Let's begin with the surface this antibody covers: a helical face of the target with a loop at its edge, part greasy, part charged. The target is a DUF3263 domain-containing protein from Mycobacteriaceae.

Target sequence: MHLDWYDRGILAFVLGCESGSGPSDDASLAQFGITTPRVMRRFDAVLDTVRSHQIPLDDADLTLVRQAVDYRDHMPRTG

The binder is an antibody variable fragment, a heavy-chain domain paired with a light-chain domain.

Starting design: VH: QVQLVESGGGVVQPGRSLRLSCAASGFTFSDHYMHWVRQAPGKGLEWVAIIFSLLGDQYYADSVKGRFTISRDNSKNTLHLQMNSLRAEDTAIYYCARIGYDYSDPSSGMGMDVWGQGTTVTVSS VL: QSVLTQPPSVSEAPRQRVTISCSGSSSLIENNFVNWYQQFPGKAPKLLIYYNNKRPSGVSDRFSGSKSGTSASLAISGLQSEDEAYYYCAAFDMATLRTVFGGGTKLTVL

Co-folded model of the target and the binder:
Amino acid sequence: MHLDWYDRGILAFVLGCESGSGPSDDASLAQFGITTPRVMRRFDAVLDTVRSHQIPLDDADLTLVRQAVDYRDHMPRTG
Amino acid sequence: QVQLVESGGGVVQPGRSLRLSCAASGFTFSDHYMHWVRQAPGKGLEWVAIIFSLLGDQYYADSVKGRFTISRDNSKNTLHLQMNSLRAEDTAIYYCARIGYDYSDPSSGMGMDVWGQGTTVTVSS
Amino acid sequence: QSVLTQPPSVSEAPRQRVTISCSGSSSLIENNFVNWYQQFPGKAPKLLIYYNNKRPSGVSDRFSGSKSGTSASLAISGLQSEDEAYYYCAAFDMATLRTVFGGGTKLTVL
């Protein structure tokens, strides 16, 4: 099973950002036409769904999700 | 063979409901975003709705929002469109379509690479 | 309201090249990927071009796509009578998660 291009794009975009700061609103608007809070809501929803439903991803997407979980675990919990 | 087959079209009076079905075969249905697209007689293509594969979230054209509901049953490889409060302007051929997957470049958005043959909905008094 | 604009019709002689334009807002074309669909009368649409300029397996290299600024183009070289059809551009709006189709262009081979 694999992530589709939009959800994969959300994870990759956030992972390309500096640790602990997340993407800027300017970067999120340029890439997706939406603000950073909306990007991060999708990011969190993808990770939570893969984990809670034990989605059997292929190796490449599983690696991406594991990196995204690690990134989220090192973010400040400011909401 | 990758295939989509629509059913459930018919002739109905305004204000009535119809439920369309789309049977998928030959691919991993749960991996793909699914669309409904319609075409009124003699007119162009009009996008109706999408349902995402992982989150299952749904988005609609303004012309149908609040009246139509897209849904999927991954265990039966079926896509559905519940159409309530039908109007004359909903008269069209309704196609289901899948979003393709580019295995050579998974980050590429691929368009609707497989379409069904369509099912006809006629709303008339 | 997001709109993709195409000419209603184009025509050209056999063996020649024709270009079909698709224009829209920067948020719709510049920031998104443009796809092209071919539709013969009475048939379902067929994906012809995706991600601005990529061809699915089985699509002739006579078909090519391009995008510049707020405009996208489908080019068809070596025109054949079998190319007579309707052609639609489409974009996926990443901000609204909606798909927008152009109005369609009827191609006539003279």

Residues are numbered straight along each chain. Structures and outcomes alike are computed here, never measured.

On the target, W5 and Y6 offer aromatic surface, mostly to the light-chain. V46, T49, V50 and I55 form a greasy patch, met by heavy-chain L54 and L55 in CDR-H2. R42 sits beside it, in a salt bridge with heavy-chain D57. M1, H2 and D4 lie near heavy-chain CDR-H1, and R8 near CDR-H3.

Each variant is built on the incumbent, the best design so far, and replaces it only by improving on it.

### Heavy-chain L55→M/Y101→F

This variant ranks worse than the incumbent, the starting design. In CDR-H2, M55 keeps all of L55's neighbors: R42, A45, V46 and T49. In CDR-H3, F101 still meets H2 and adds R8. The loss may lie next door, where L54 lets go of V46 and T49, thinning the greasy contact.

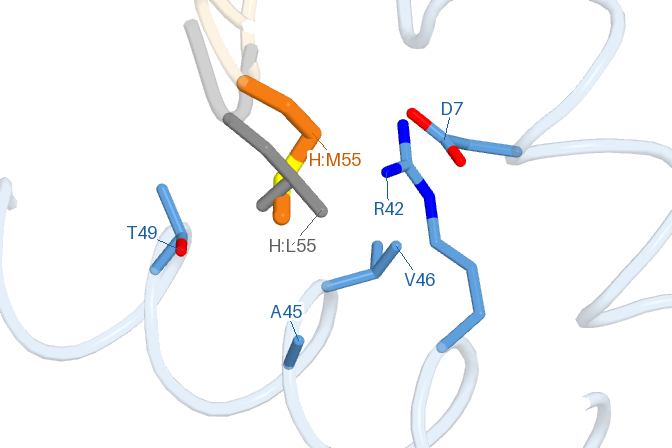
Heavy-chain L55→M beside target D7, R42, A45, V46 and T49, with the old side chain gray, the new one orange and the target's residues blue. Throughout, dashed lines are the polar contacts of just the one model drawn; some don't hold up in repeat predictions, and the text doesn't count them.

### Heavy-chain D31→E/D57→R

Here the variant is predicted to impair binding severely. D31 in CDR-H1 rests on M1 and H2; D57 in CDR-H2 pairs with R42. Neither replacement is placed reliably in the model, so there are no new contacts to read. A likely problem is R57, which would set positive charge against positive R42, though E31 changes at the same time.

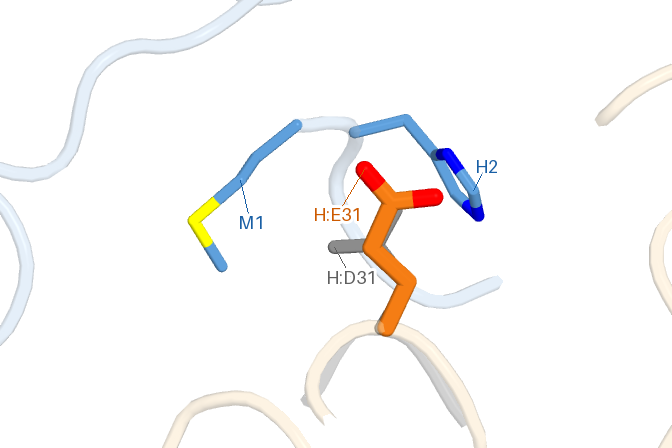
Heavy-chain D31→E near target M1 and H2.

### Heavy-chain L54→G/S107→G

By the score, this one is vastly inferior. L54 in CDR-H2 covers V46, T49, V50 and I55, while S107 in CDR-H3 only grazes W5 and R8. The model gives no trustworthy position for either glycine. Losing the leucine's whole side chain probably hurts more than losing the serine's, but the two are not separated.

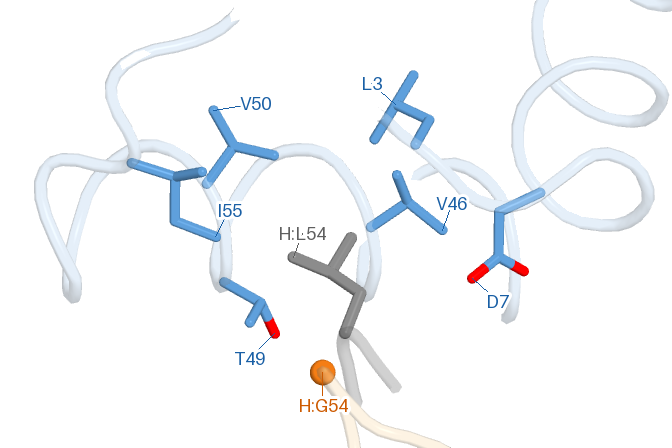
Heavy-chain L54→G near target L3, D7, V46, T49, V50 and I55.

### Heavy-chain F52→Y/light-chain L97→N

Far behind in the prediction: that is where this pair comes out. F52 in CDR-H2 lies against Y6 and R42, and L97 in CDR-L3 also leans on Y6. Once more the new residues have no dependable placement. Both substitutions add polarity beside Y6, which may be unwelcome there; which one matters more stays open.

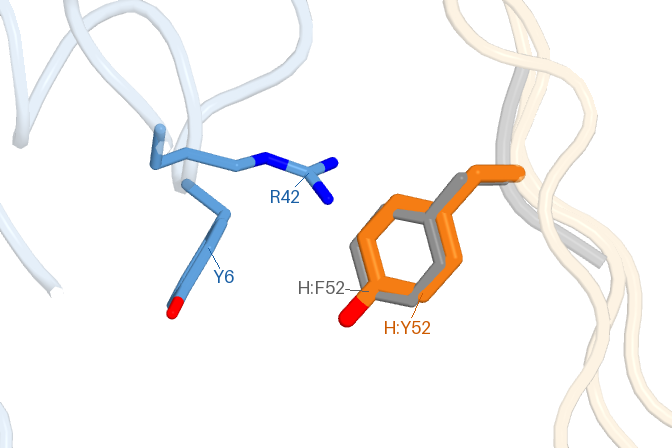
Heavy-chain F52→Y near target Y6 and R42.

### Heavy-chain Y103→H/light-chain F33→S

Now a draw: the variant ranks level with the incumbent, which stays. Y103 in CDR-H3 makes only slight contact with H2, and H103 makes none that lasts. In CDR-L1, S33 gives up F33's packing on W5. Heavy-chain D31 gains a hydrogen bond to H2, which may offset some of the loss, and W5 still has other light-chain partners.

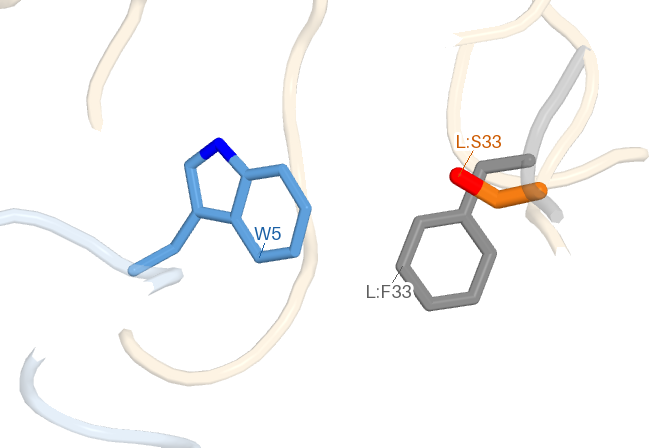
Light-chain F33→S beside target W5.

### Heavy-chain Y101→N/light-chain F92→Y

This variant is predicted to destabilize the complex strongly. In CDR-H3, N101 trades Y101's packing on H2 for hydrogen bonds to the L3 backbone and to R8. In CDR-L3, Y92 keeps W5 but loses Y6, and light-chain F33 also leaves W5. The new polar bonds apparently don't repay the lost aromatic packing.

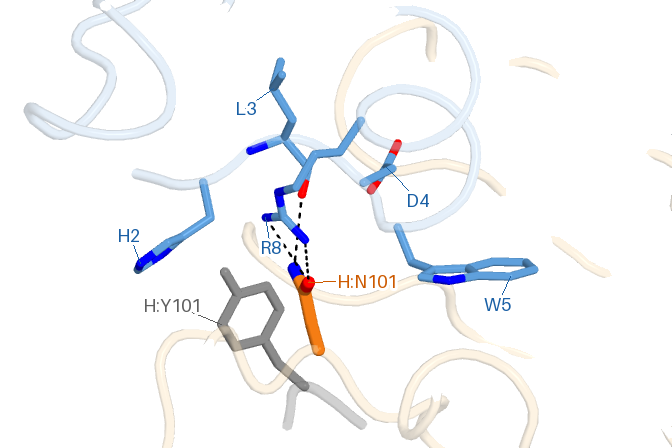
Heavy-chain Y101→N near target H2, L3, D4, W5 and R8.

### Heavy-chain Y33→I/F52→W/S108→T

The variant ranks better and becomes the incumbent, carrying all three substitutions forward. In CDR-H1, I33 keeps D4 but gives up Y33's packing on Y6 and its backbone hydrogen bond to D4. In CDR-H2, W52 holds Y6 and swaps R42 for D4. T108, in CDR-H3, merely brushes W5, as S108 did. D31 now hydrogen-bonds to H2 and to its backbone, a possible source of the gain, but no single substitution can claim it.

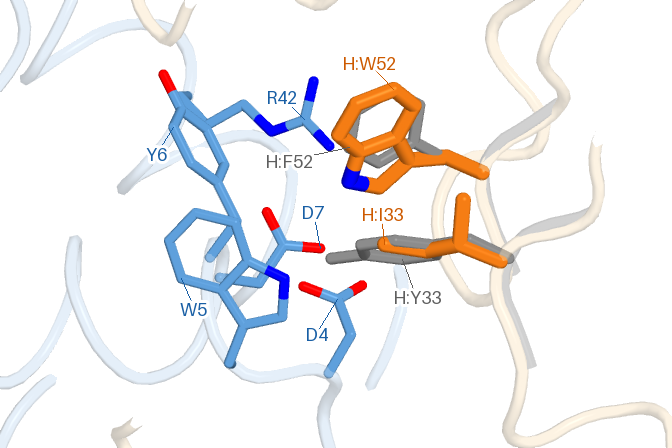
Heavy-chain Y33→I and F52→W near target D4, W5, Y6, D7 and R42.

### Heavy-chain D31→L/S107→Y/light-chain M94→F

Against the new incumbent, this variant is inferior by a wide margin. L31 still packs on M1 and H2 but cannot make D31's side-chain hydrogen bonds, a plausible cost. Y107 in CDR-H3 gains packing on R8, G9 and A12. In CDR-L3, F94 touches the same W5, Y6 and F32 as M94. Extra contact evidently isn't enough.

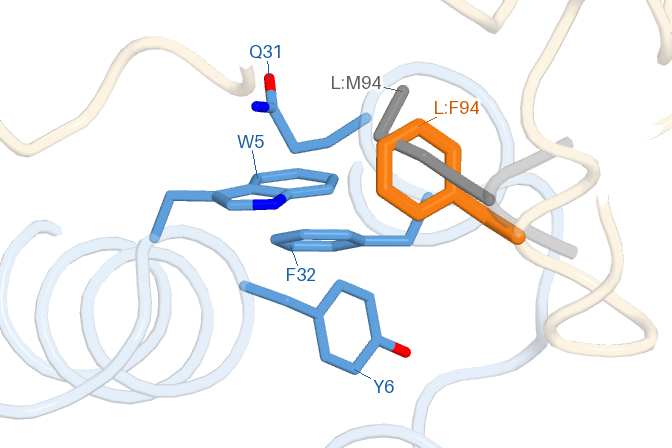
Light-chain M94→F near target W5, Y6, Q31 and F32.

### Heavy-chain S30→A/G109→P/light-chain F92→Y

The prediction puts this variant behind. A30 in CDR-H1 touches M1 as lightly as S30 did, P109 in CDR-H3 gains real packing on W5, and Y92 stays on W5. One hydrogen bond from D31 to H2 disappears. That is a small change, and the contacts don't fully explain the result.

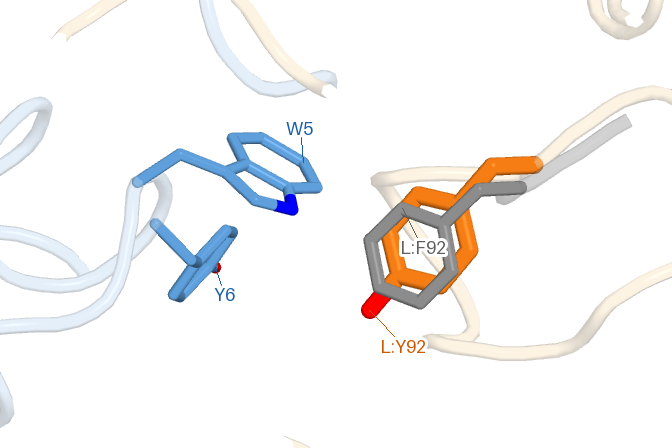
Light-chain F92→Y beside target W5 and Y6.

### Heavy-chain I33→K/I99→V/light-chain L97→Y

Binding is predicted to be impaired. On paper there are gains: K33 forms a salt bridge with D4, and Y97 adds a hydrogen bond to Y6. Yet heavy-chain S53 loses its hydrogen bond to D4, light-chain A95 leaves G33, and V99 in CDR-H3 loses I99's faint touch on W5. Perhaps the new charge pair at D4 merely replaces polar contact already there.

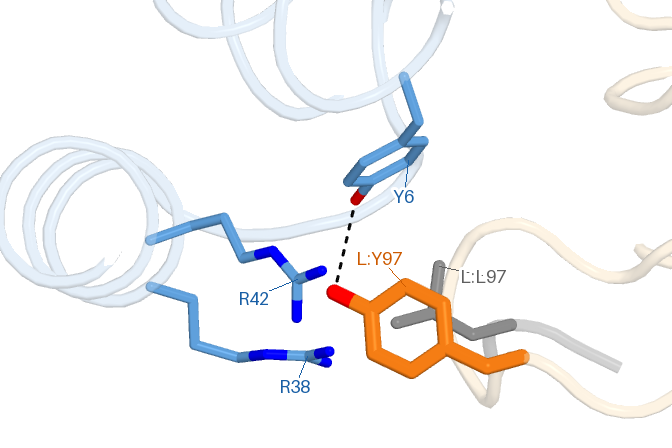
Light-chain L97→Y near target Y6, R38 and R42.

### Heavy-chain S53→T/L54→P/S107→L

This variant ranks worse. In CDR-H2, T53 loses S53's hydrogen bond to D4, and P54 abandons V46, T49 and V50 for M1 and L3, keeping only I55. L107 gains packing on R8. D31 and L55 each lose contacts as well. The smaller proline probably fills the greasy patch less well than leucine.

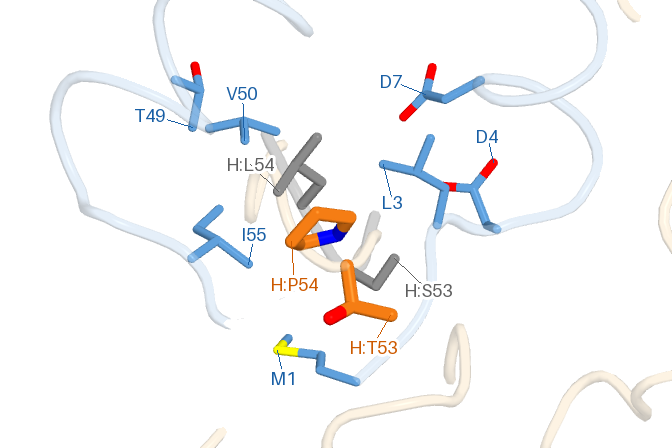
Heavy-chain S53→T and L54→P near target M1, L3, D4, D7, T49, V50 and I55.

### Heavy-chain W52→F/light-chain M94→L

This pair is superior by the score and becomes the incumbent. Position 52 returns to its starting phenylalanine, which keeps Y6 but drops D4. L94 covers the same W5, Y6 and F32 as M94. Heavy-chain Y101 even loses a hydrogen bond to R8. The contact list doesn't account for the gain, and the two substitutions share the credit.

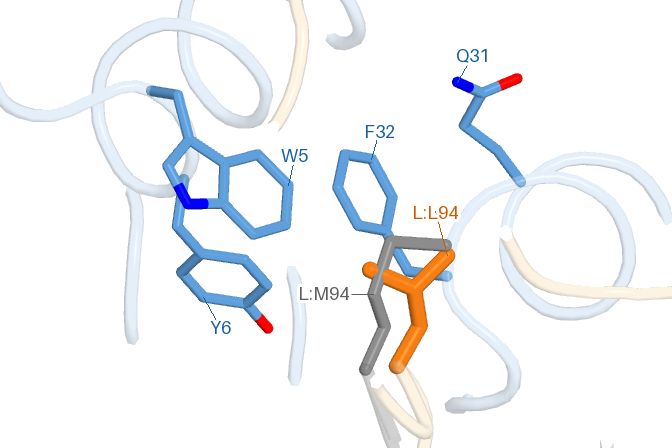
Light-chain M94→L near target W5, Y6, Q31 and F32.

### Heavy-chain L55→F/Y59→W/S107→N

The complex is predicted to be greatly destabilized. Oddly, F55 touches everything L55 did, and N107 keeps the hydrogen bond to R8 while adding G9. W59, in CDR-H2, loses only Y59's light touch on R42. The larger, aromatic F55 may suit this spot poorly, but the contacts don't prove it.

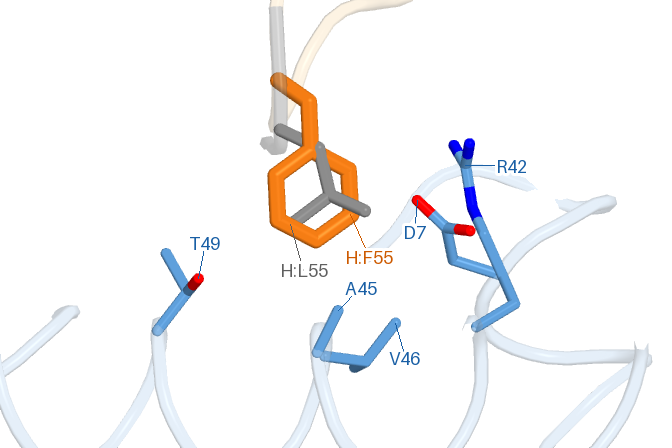
Heavy-chain L55→F near target D7, R42, A45, V46 and T49.

### Heavy-chain I33→V/L54→Y/G109→K

A steep drop: the variant ranks far worse. V33 keeps D4, and K109 gains packing on W5. Y54 keeps T49 but leaves V46 and I55, reaching M1, L3, V50 and L57, with a hydrogen bond to the V50 backbone. A bulky, partly polar tyrosine probably replaces leucine badly in this greasy patch.

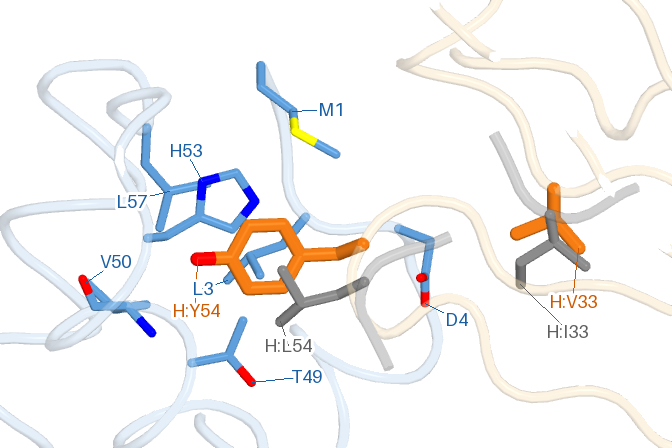
Heavy-chain I33→V and L54→Y near target M1, L3, D4, T49, V50, H53 and L57.

### Heavy-chain L54→M/P106→Q

This one comes out behind in the prediction. M54 holds T49 and I55 and gains V50, but loses V46. Q106 in CDR-H3 stays on R8, as P106 did. S53 loses its hydrogen bond to D4, a likely part of the cost, despite new packing from S30 on M1 and Y103 on H2.

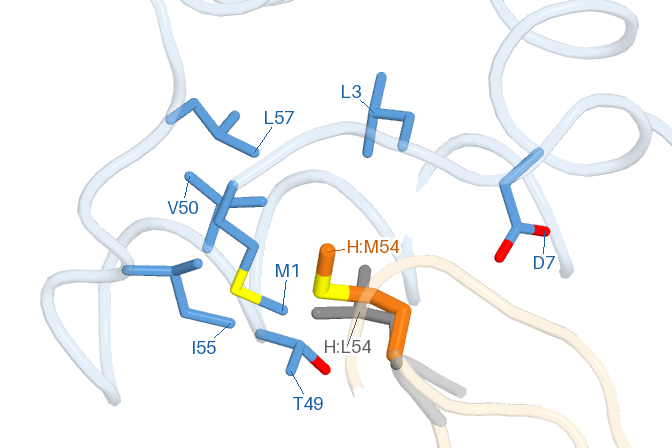
Heavy-chain L54→M near target M1, L3, D7, T49, V50, I55 and L57.

### Heavy-chain D31→N/Y101→E/light-chain L97→I

By the score, the variant is inferior. N31 preserves D31's contacts with M1 and H2, including the hydrogen bond to the H2 backbone, and I97 still packs on Y6. E101 keeps only a weak touch on H2 and L3. Losing the aromatic ring at 101 is the clearest change, though not an isolated one.

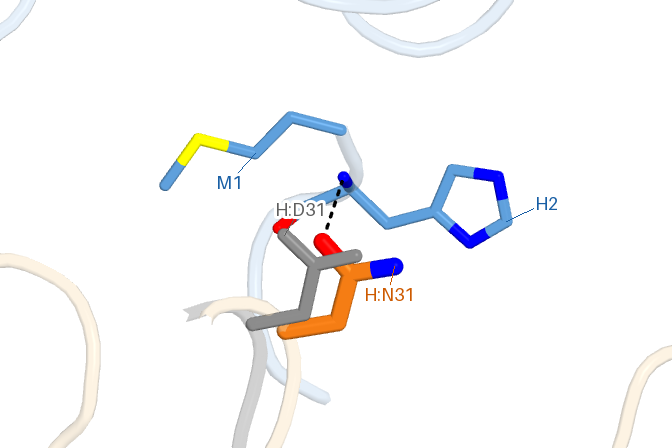
Heavy-chain D31→N near target M1 and H2.

### Heavy-chain L55→I/G109→L

Again the variant is predicted to impair binding. I55 keeps R42, A45 and V46 but loses T49, while L109 gains W5 and Y101 gains a hydrogen bond to R8. The differently branched isoleucine may fit less well, and the added contacts don't make up for it.

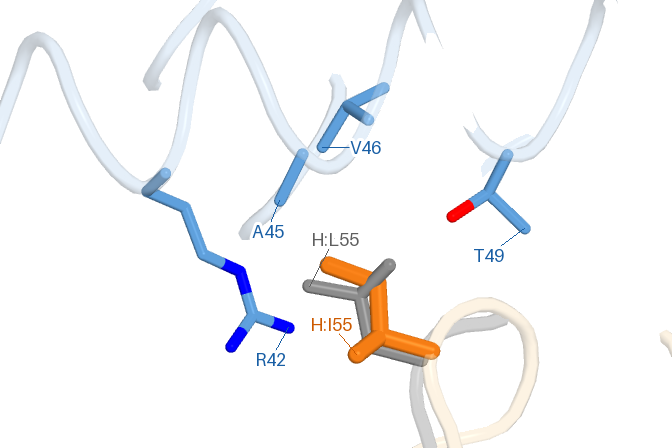
Heavy-chain L55→I near target R42, A45, V46 and T49.

### What this target wants

The overall best is the design that brought in light-chain L94 and restored heavy-chain F52. It ranks better than the start, from which it differs by heavy-chain Y33→I/S108→T and light-chain M94→L.

Final design: VH: QVQLVESGGGVVQPGRSLRLSCAASGFTFSDHIMHWVRQAPGKGLEWVAIIFSLLGDQYYADSVKGRFTISRDNSKNTLHLQMNSLRAEDTAIYYCARIGYDYSDPSTGMGMDVWGQGTTVTVSS VL: QSVLTQPPSVSEAPRQRVTISCSGSSSLIENNFVNWYQQFPGKAPKLLIYYNNKRPSGVSDRFSGSKSGTSASLAISGLQSEDEAYYYCAAFDLATLRTVFGGGTKLTVL

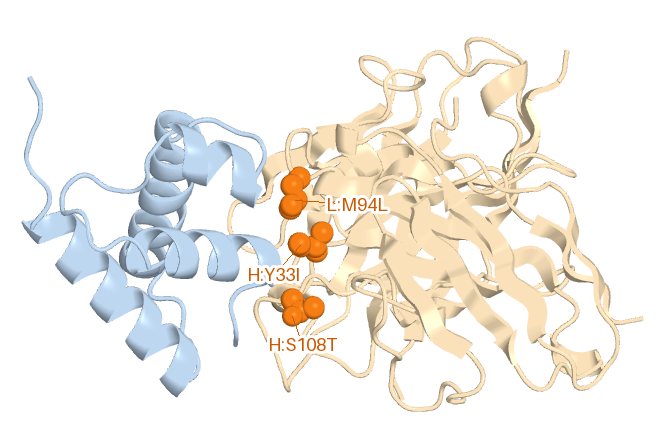
The whole final complex, with the target pale blue, the binder pale orange and the side chains that differ from the start as orange spheres.

The predictions favor leucine at heavy-chain 54 and 55, against the patch around V46 and T49. Glycine, proline, tyrosine and methionine all fall behind at 54, as do methionine, phenylalanine and isoleucine at 55, always with other substitutions present. Around Y6, they favor a ring without a hydroxyl at heavy-chain 52 and leucine at light-chain 94 and 97.

At the charged edge, keep aspartate at heavy-chain 31, facing H2, and at 57, facing R42; reversing the charge at 57 looks risky. Keep tyrosine at 101, where phenylalanine, asparagine and glutamate all sit in losing variants. Isoleucine at 33 belongs to a winning combination, while lysine and valine there do not. Light-chain F33 seems more forgiving.

Finally, don't simply count contacts. Proline, lysine and leucine at heavy-chain 109 all gain packing on W5, yet every variant carrying them falls behind. These are combined substitutions, so treat each preference as a hypothesis to test alone.